Editing a minibinder against a predicted transcriptional regulator from Actinomycetes

The binder covers a surface of helices, strands and loops on its target, a predicted transcriptional regulator from Actinomycetes. Positively charged arginine and lysine side chains lie across this surface, alongside a tyrosine, a histidine and small nonpolar groups. All structures and outcomes here come from computation, not from laboratory measurement.

The target sequence, possibly one domain of the protein: MTDMRNEMASEYLTTVQVAGLLNQAAGTLRYWRHEGIGPKSFKLGRSVRYRRADIEAWVTEQYEATAVGGTEAEASGLSPNGLRTAA

The starting design, a 93-residue minibinder: SDLMDKIKDLVEDVKDPESLLEFIQKVAELIKKEGPKNINAKFNDELFDILKKEFKKNKSAVKKVIKKAEKEFEDPSSFFVDLVDEAAEEVNQ

At the start, binder helix 3 meets the target helix carrying G27, T28 and R30, helix 4 reaches the target's loop residue R46, and helix 5 spans both regions. Each candidate is built from and compared with the incumbent, the best design so far.

1. With I39N, F79L and E86R, predicted affinity falls. In the incumbent, loop residue I39 grazes target Y31, while on helix 5 F79 rests against target H34 and E86 forms a salt bridge with target R30. The candidate cannot be placed reliably on the target. An arginine facing R30 could repel it, though three simultaneous edits leave the cause open.

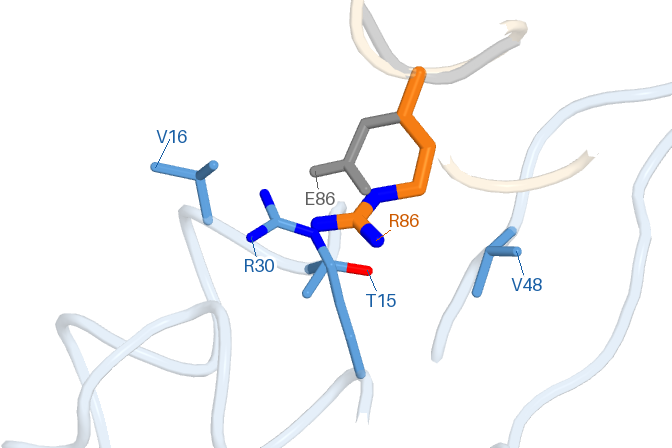
E86R overlaid on the earlier pose near target V16 and R30, with the old side chain gray, the new orange and target residues blue. Here and below, any dashes link polar atoms that lie close in one sampled model; a bond that most other predictions lack is treated as absent in the text.

2. The pair E70S and E89D is disfavored by the calculation. Binder E70, on helix 4, pairs with target R46, and E89, on helix 5, bridges to target R49 and hydrogen-bonds to target S47. Serine removes a charge and aspartate shortens the reach of another, but without a dependable model of the new complex, neither can be singled out.

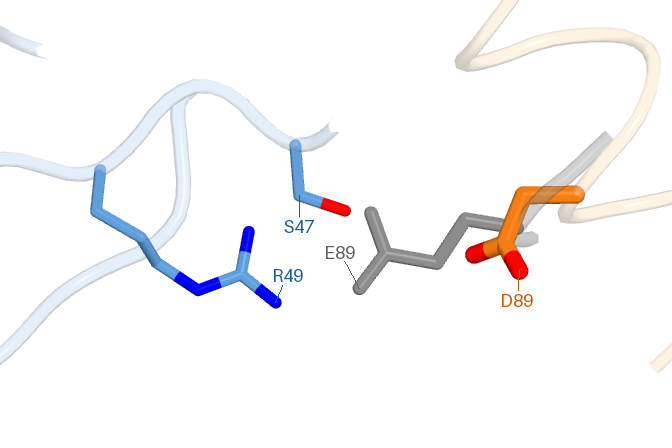
E89D beside target S47 and R49.

3. D82F, E86I and E89R are together predicted to destabilize the complex. They remove three helix 5 acids that form salt bridges: D82 with target R33 and K43, E86 with target R30, and E89 with target R49. The candidate's binding mode is uncertain, plausibly because the helix no longer complements the positive surface.

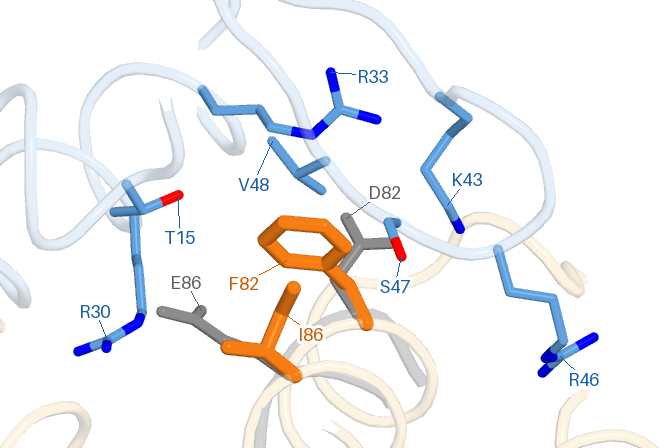
D82F and E86I overlaid on the earlier pose near target R30, R33 and K43.

4. A41P and D85N raise predicted affinity greatly, and both enter the new incumbent. On helix 3, A41 contacts target T28, whereas P41 also reaches target Y31. Proline's rigid ring may suit that aromatic neighbor. On helix 5, N85 lies against target R46 as D85 did. Elsewhere, binder N44 gains a hydrogen bond to the backbone of target G27, binder I66 meets target R46, and the backbone of binder P76 hydrogen-bonds to target K43. Neither edit can take the credit alone.

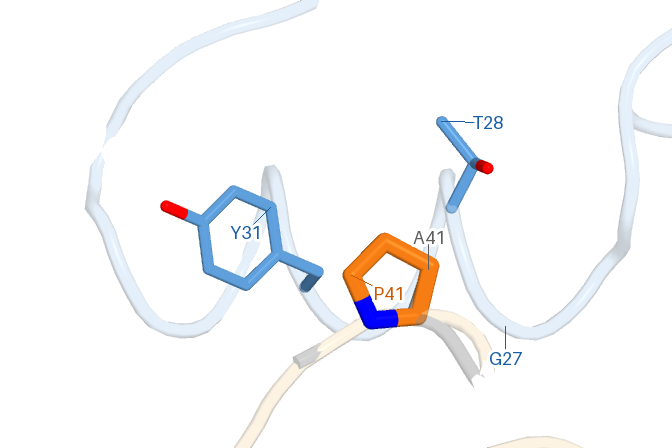
A41P beside target G27, T28 and Y31.

5. The calculation favors I39V with E90M, and both are carried forward. Loop residue V39 only skims target Y31 and H34, as isoleucine did. On helix 5, E90 hardly reaches target V16, but M90 settles against it. A flexible nonpolar side chain suits valine, which may explain the pair's gain.

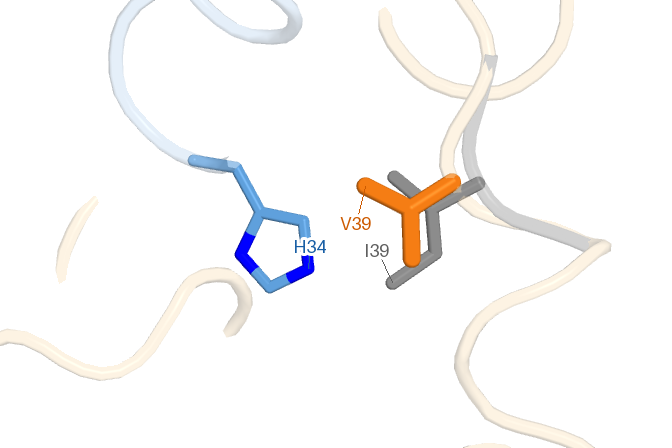
I39V beside target H34.

6. After I66Q and L83I, predicted affinity falls sharply. On helix 4, Q66 gives up most of isoleucine's contact with target R46. On helix 5, I83 still touches target R30, but binder P41 loses its contact with target G27. Isoleucine branches closer to the backbone than leucine and might shift how the binder sits.

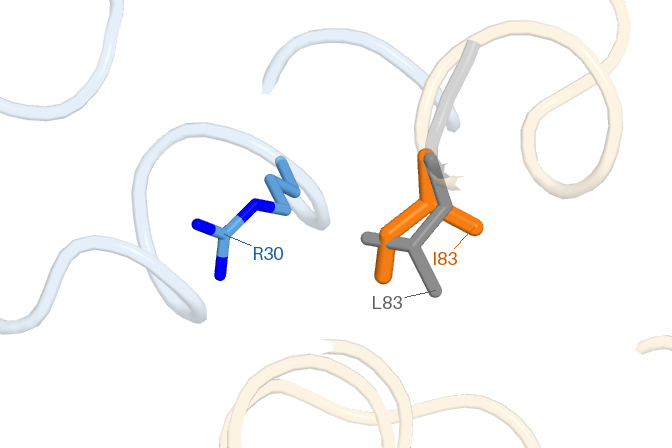
L83I beside target R30.

7. E70Y with E86K is strongly disfavored by the calculation. The incumbent's E70 and E86 form salt bridges with target R46 and R30, respectively, and no trustworthy arrangement emerges for the candidate. Tyrosine is neutral and lysine positive, so lost attraction and added repulsion are both possible causes.

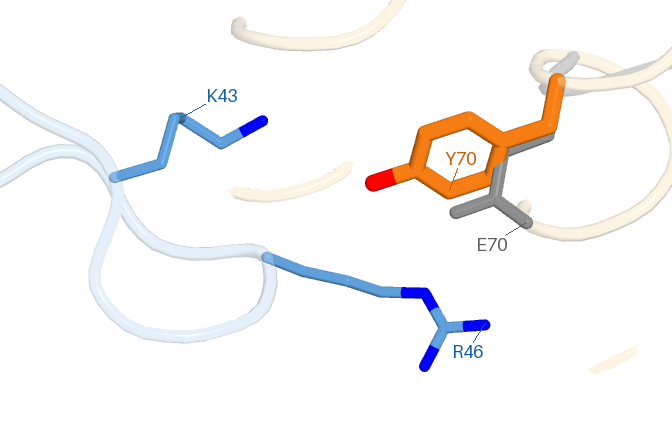
E70Y overlaid on the earlier pose near target K43 and R46.

8. D45M and E86K are predicted to destabilize the complex severely. Binder D45, on helix 3, hydrogen-bonds to the backbone of target G27 and joins E86 in pairing with target R30. The candidate has no well-defined placement, perhaps because that arginine loses both acidic partners at once.

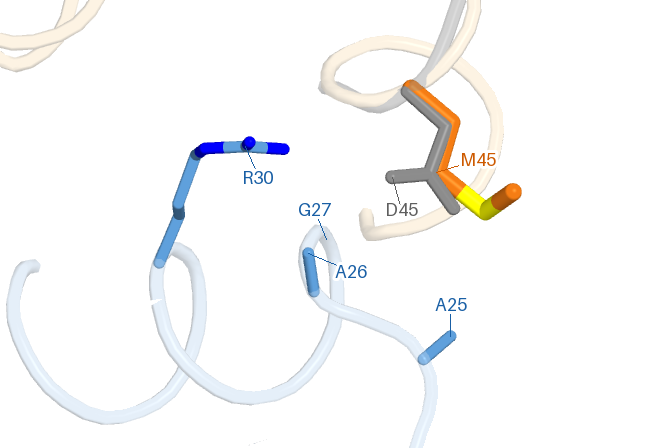
D45M overlaid on the earlier pose near target G27 and R30.

9. L21V, N40S and I66Q leave predicted affinity about level, so the incumbent stays. Binder position 21, on helix 2, makes no lasting target contact, and loop position 40 brushes target Y31 either way. Q66 again loosens the contact with target R46. Its apparent harmlessness here suggests that L83I drives the loss in candidate 6, although the accompanying edits blur the comparison.

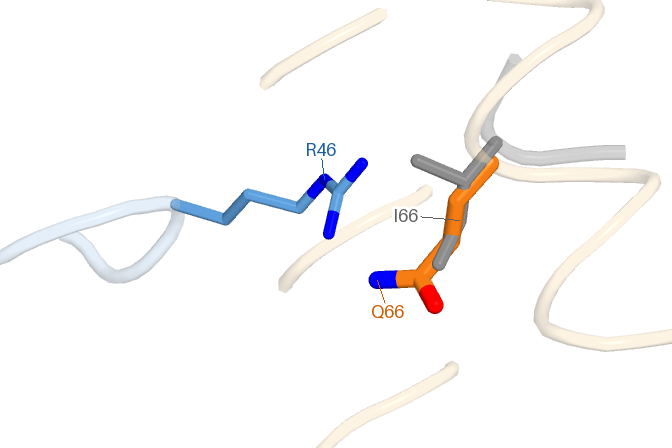
I66Q beside target R46.

10. With N44D and F79N, predicted affinity falls steeply. Binder N44, on helix 3, lies against target G27 and R30 and hydrogen-bonds to the G27 backbone, while D44 keeps only glancing contacts. N79 likewise loses most of phenylalanine's contact with target H34. Aspartate lacks the amide's hydrogen bond donor and asparagine lacks a broad ring, and either loss could matter.

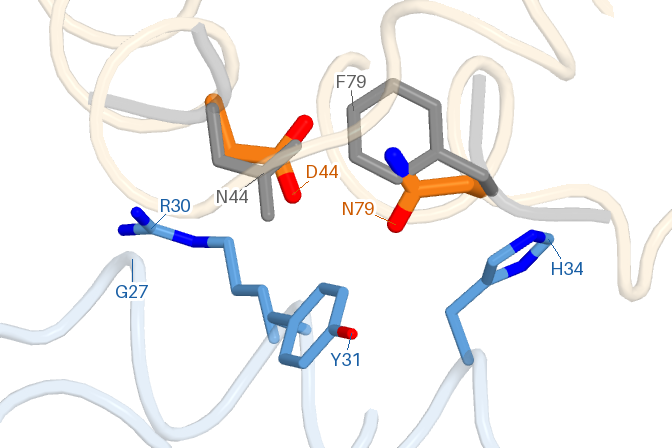
N44D and F79N with target G27, R30, Y31 and H34.

11. The calculation heavily disfavors L83V with E86S. Both original residues engage target R30, leucine through packing and glutamate through charge. The shorter replacements may be unable to do either job, but the modelled complex is too uncertain to show their contacts.

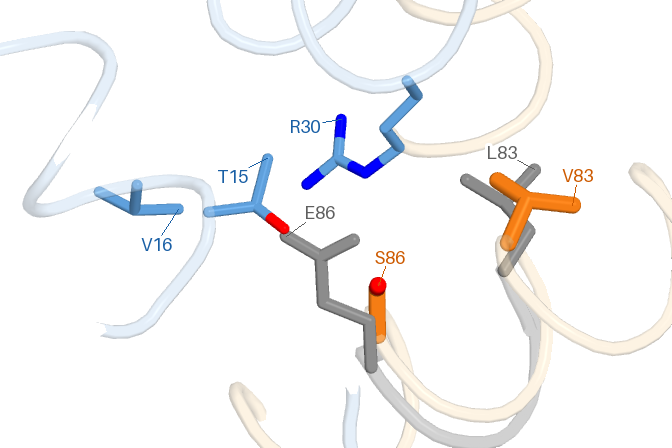
E86S and L83V near target T15, V16 and R30.

12. N40Q, E89D and V91A are predicted to stabilize the complex, and all three join the incumbent. D89 keeps the hydrogen bond to target S47 and switches its salt bridge from target R49 to R46. Q40 still only brushes target Y31, and position 91, on helix 5, has no consistent target contact. Elsewhere, binder V39 closes against target Y31, and target R30 gains a hydrogen bond from binder N44 and packing from F79, while binder P76 loses its backbone bond to target K43. Since E89D also appears in the disfavored candidate 2, either context matters or the accompanying edits make the difference.

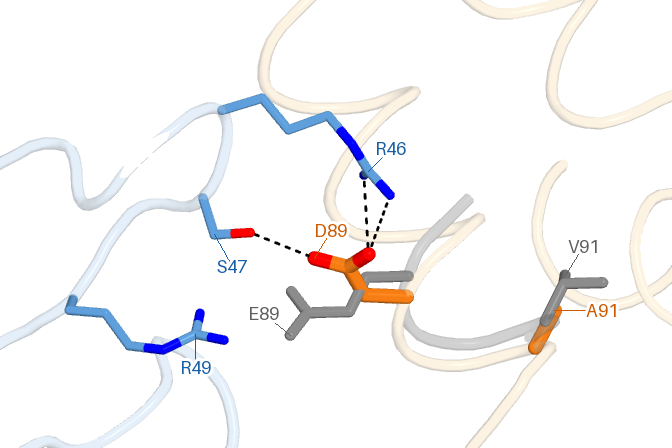
E89D and V91A, shown with target R46, S47 and R49.

13. P41L, F79S and D89M bring a large fall in predicted affinity. In the incumbent, P41 fits against target G27, T28 and Y31, F79 covers target R30 and H34, and D89 engages target R46 and S47. The candidate's position is unresolved, plausibly because it gives up two packing rings and a charge together.

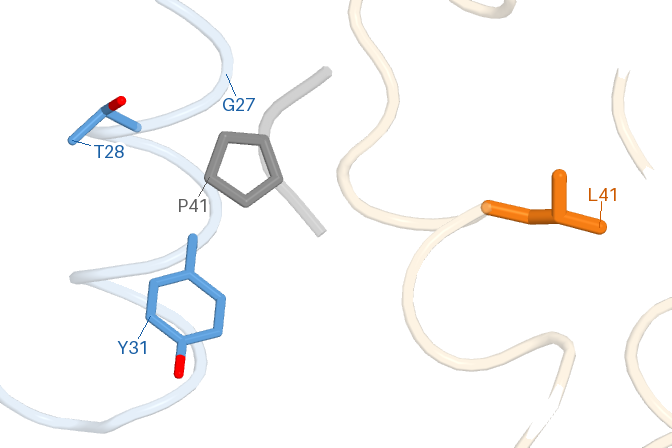
P41L overlaid on the earlier pose near target G27, T28 and Y31.

14. The combination of F48D, P76L and L83M is strongly disfavored by the calculation. Binder F48, on helix 3, and L83 both press against target R30, while loop residue P76 grazes target K43. No reliable complex is predicted. Aspartate offers the arginine another negative charge, but this may not make up for losing an aromatic face.

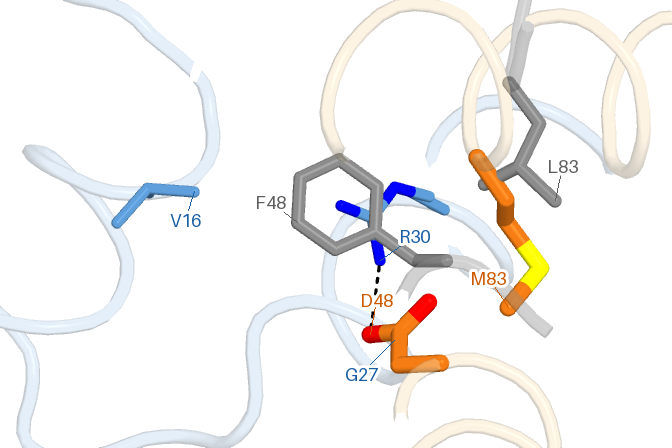
F48D and L83M near target V16, G27 and R30.

15. E34D and E70D make no appreciable difference to predicted affinity and are not kept. Binder position 34, on helix 2, has no persistent target contact. By now E70 has none either, whereas D70 lies against target R46 and forms a salt bridge with it. Binder D82 meanwhile loses its packing with target K43, so the changes may cancel.

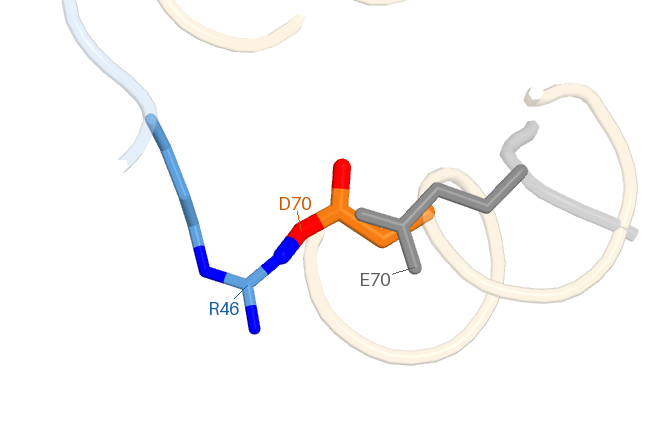
E70D beside target R46.

16. P41I, F48Y and I66V are predicted to destabilize the complex greatly. I41 touches target Y31 but loses proline's contacts with G27 and T28. Y48 still meets target R30, and V66 scarcely reaches target R46. Binder V39 also loses its packing with target Y31 and H34, as does D82 with target K43. Proline may help seat the neighboring loop, though its effect is not isolated.

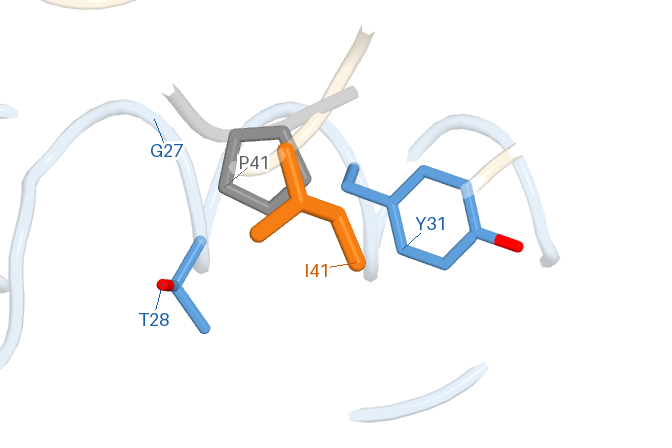
P41I beside target G27, T28 and Y31.

The best design overall is candidate 12, with predicted affinity far above that of the start. It carries I39V, N40Q, A41P, D85N, E89D, E90M and V91A.

Its sequence: SDLMDKIKDLVEDVKDPESLLEFIQKVAELIKKEGPKNVQPKFNDELFDILKKEFKKNKSAVKKVIKKAEKEFEDPSSFFVDLVNEAADMANQ

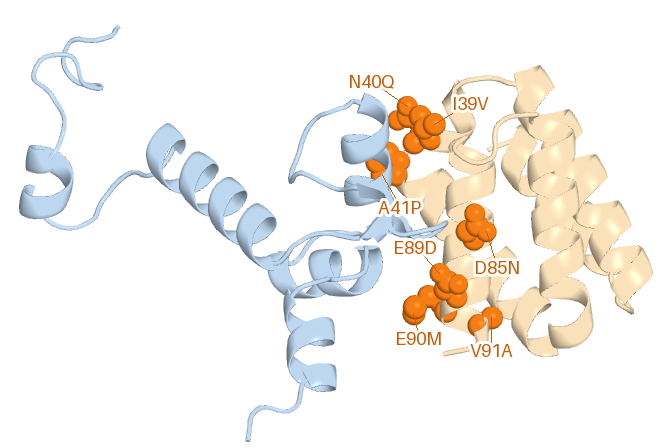
The final complex, with the target pale blue, the binder pale orange and side chains that differ from the start as orange spheres.

The predictions favor a binder that surrounds target R30 with both charge and packing: acids at 45 and 86, phenylalanines at 48 and 79, leucine at 83, and an asparagine at 44 that also hydrogen-bonds to target G27. Around this center, they favor proline at 41 against target G27, T28 and Y31, valine at 39 against target Y31 and H34, and methionine at 90 against target V16. Toward the strands, the favored design sets acids at 82 and 89 opposite target K43 and R46, while binder position 66 appears more tolerant.

Because the edits come in groups, these preferences are inferences. The calculation disfavors every candidate that removes the acid at 86, replaces P41, or alters the residues packed around target R30, even conservatively. Extra negative charge is no sure benefit on this positive surface either, since the candidates with aspartate at 44 or 48 fall far in predicted affinity.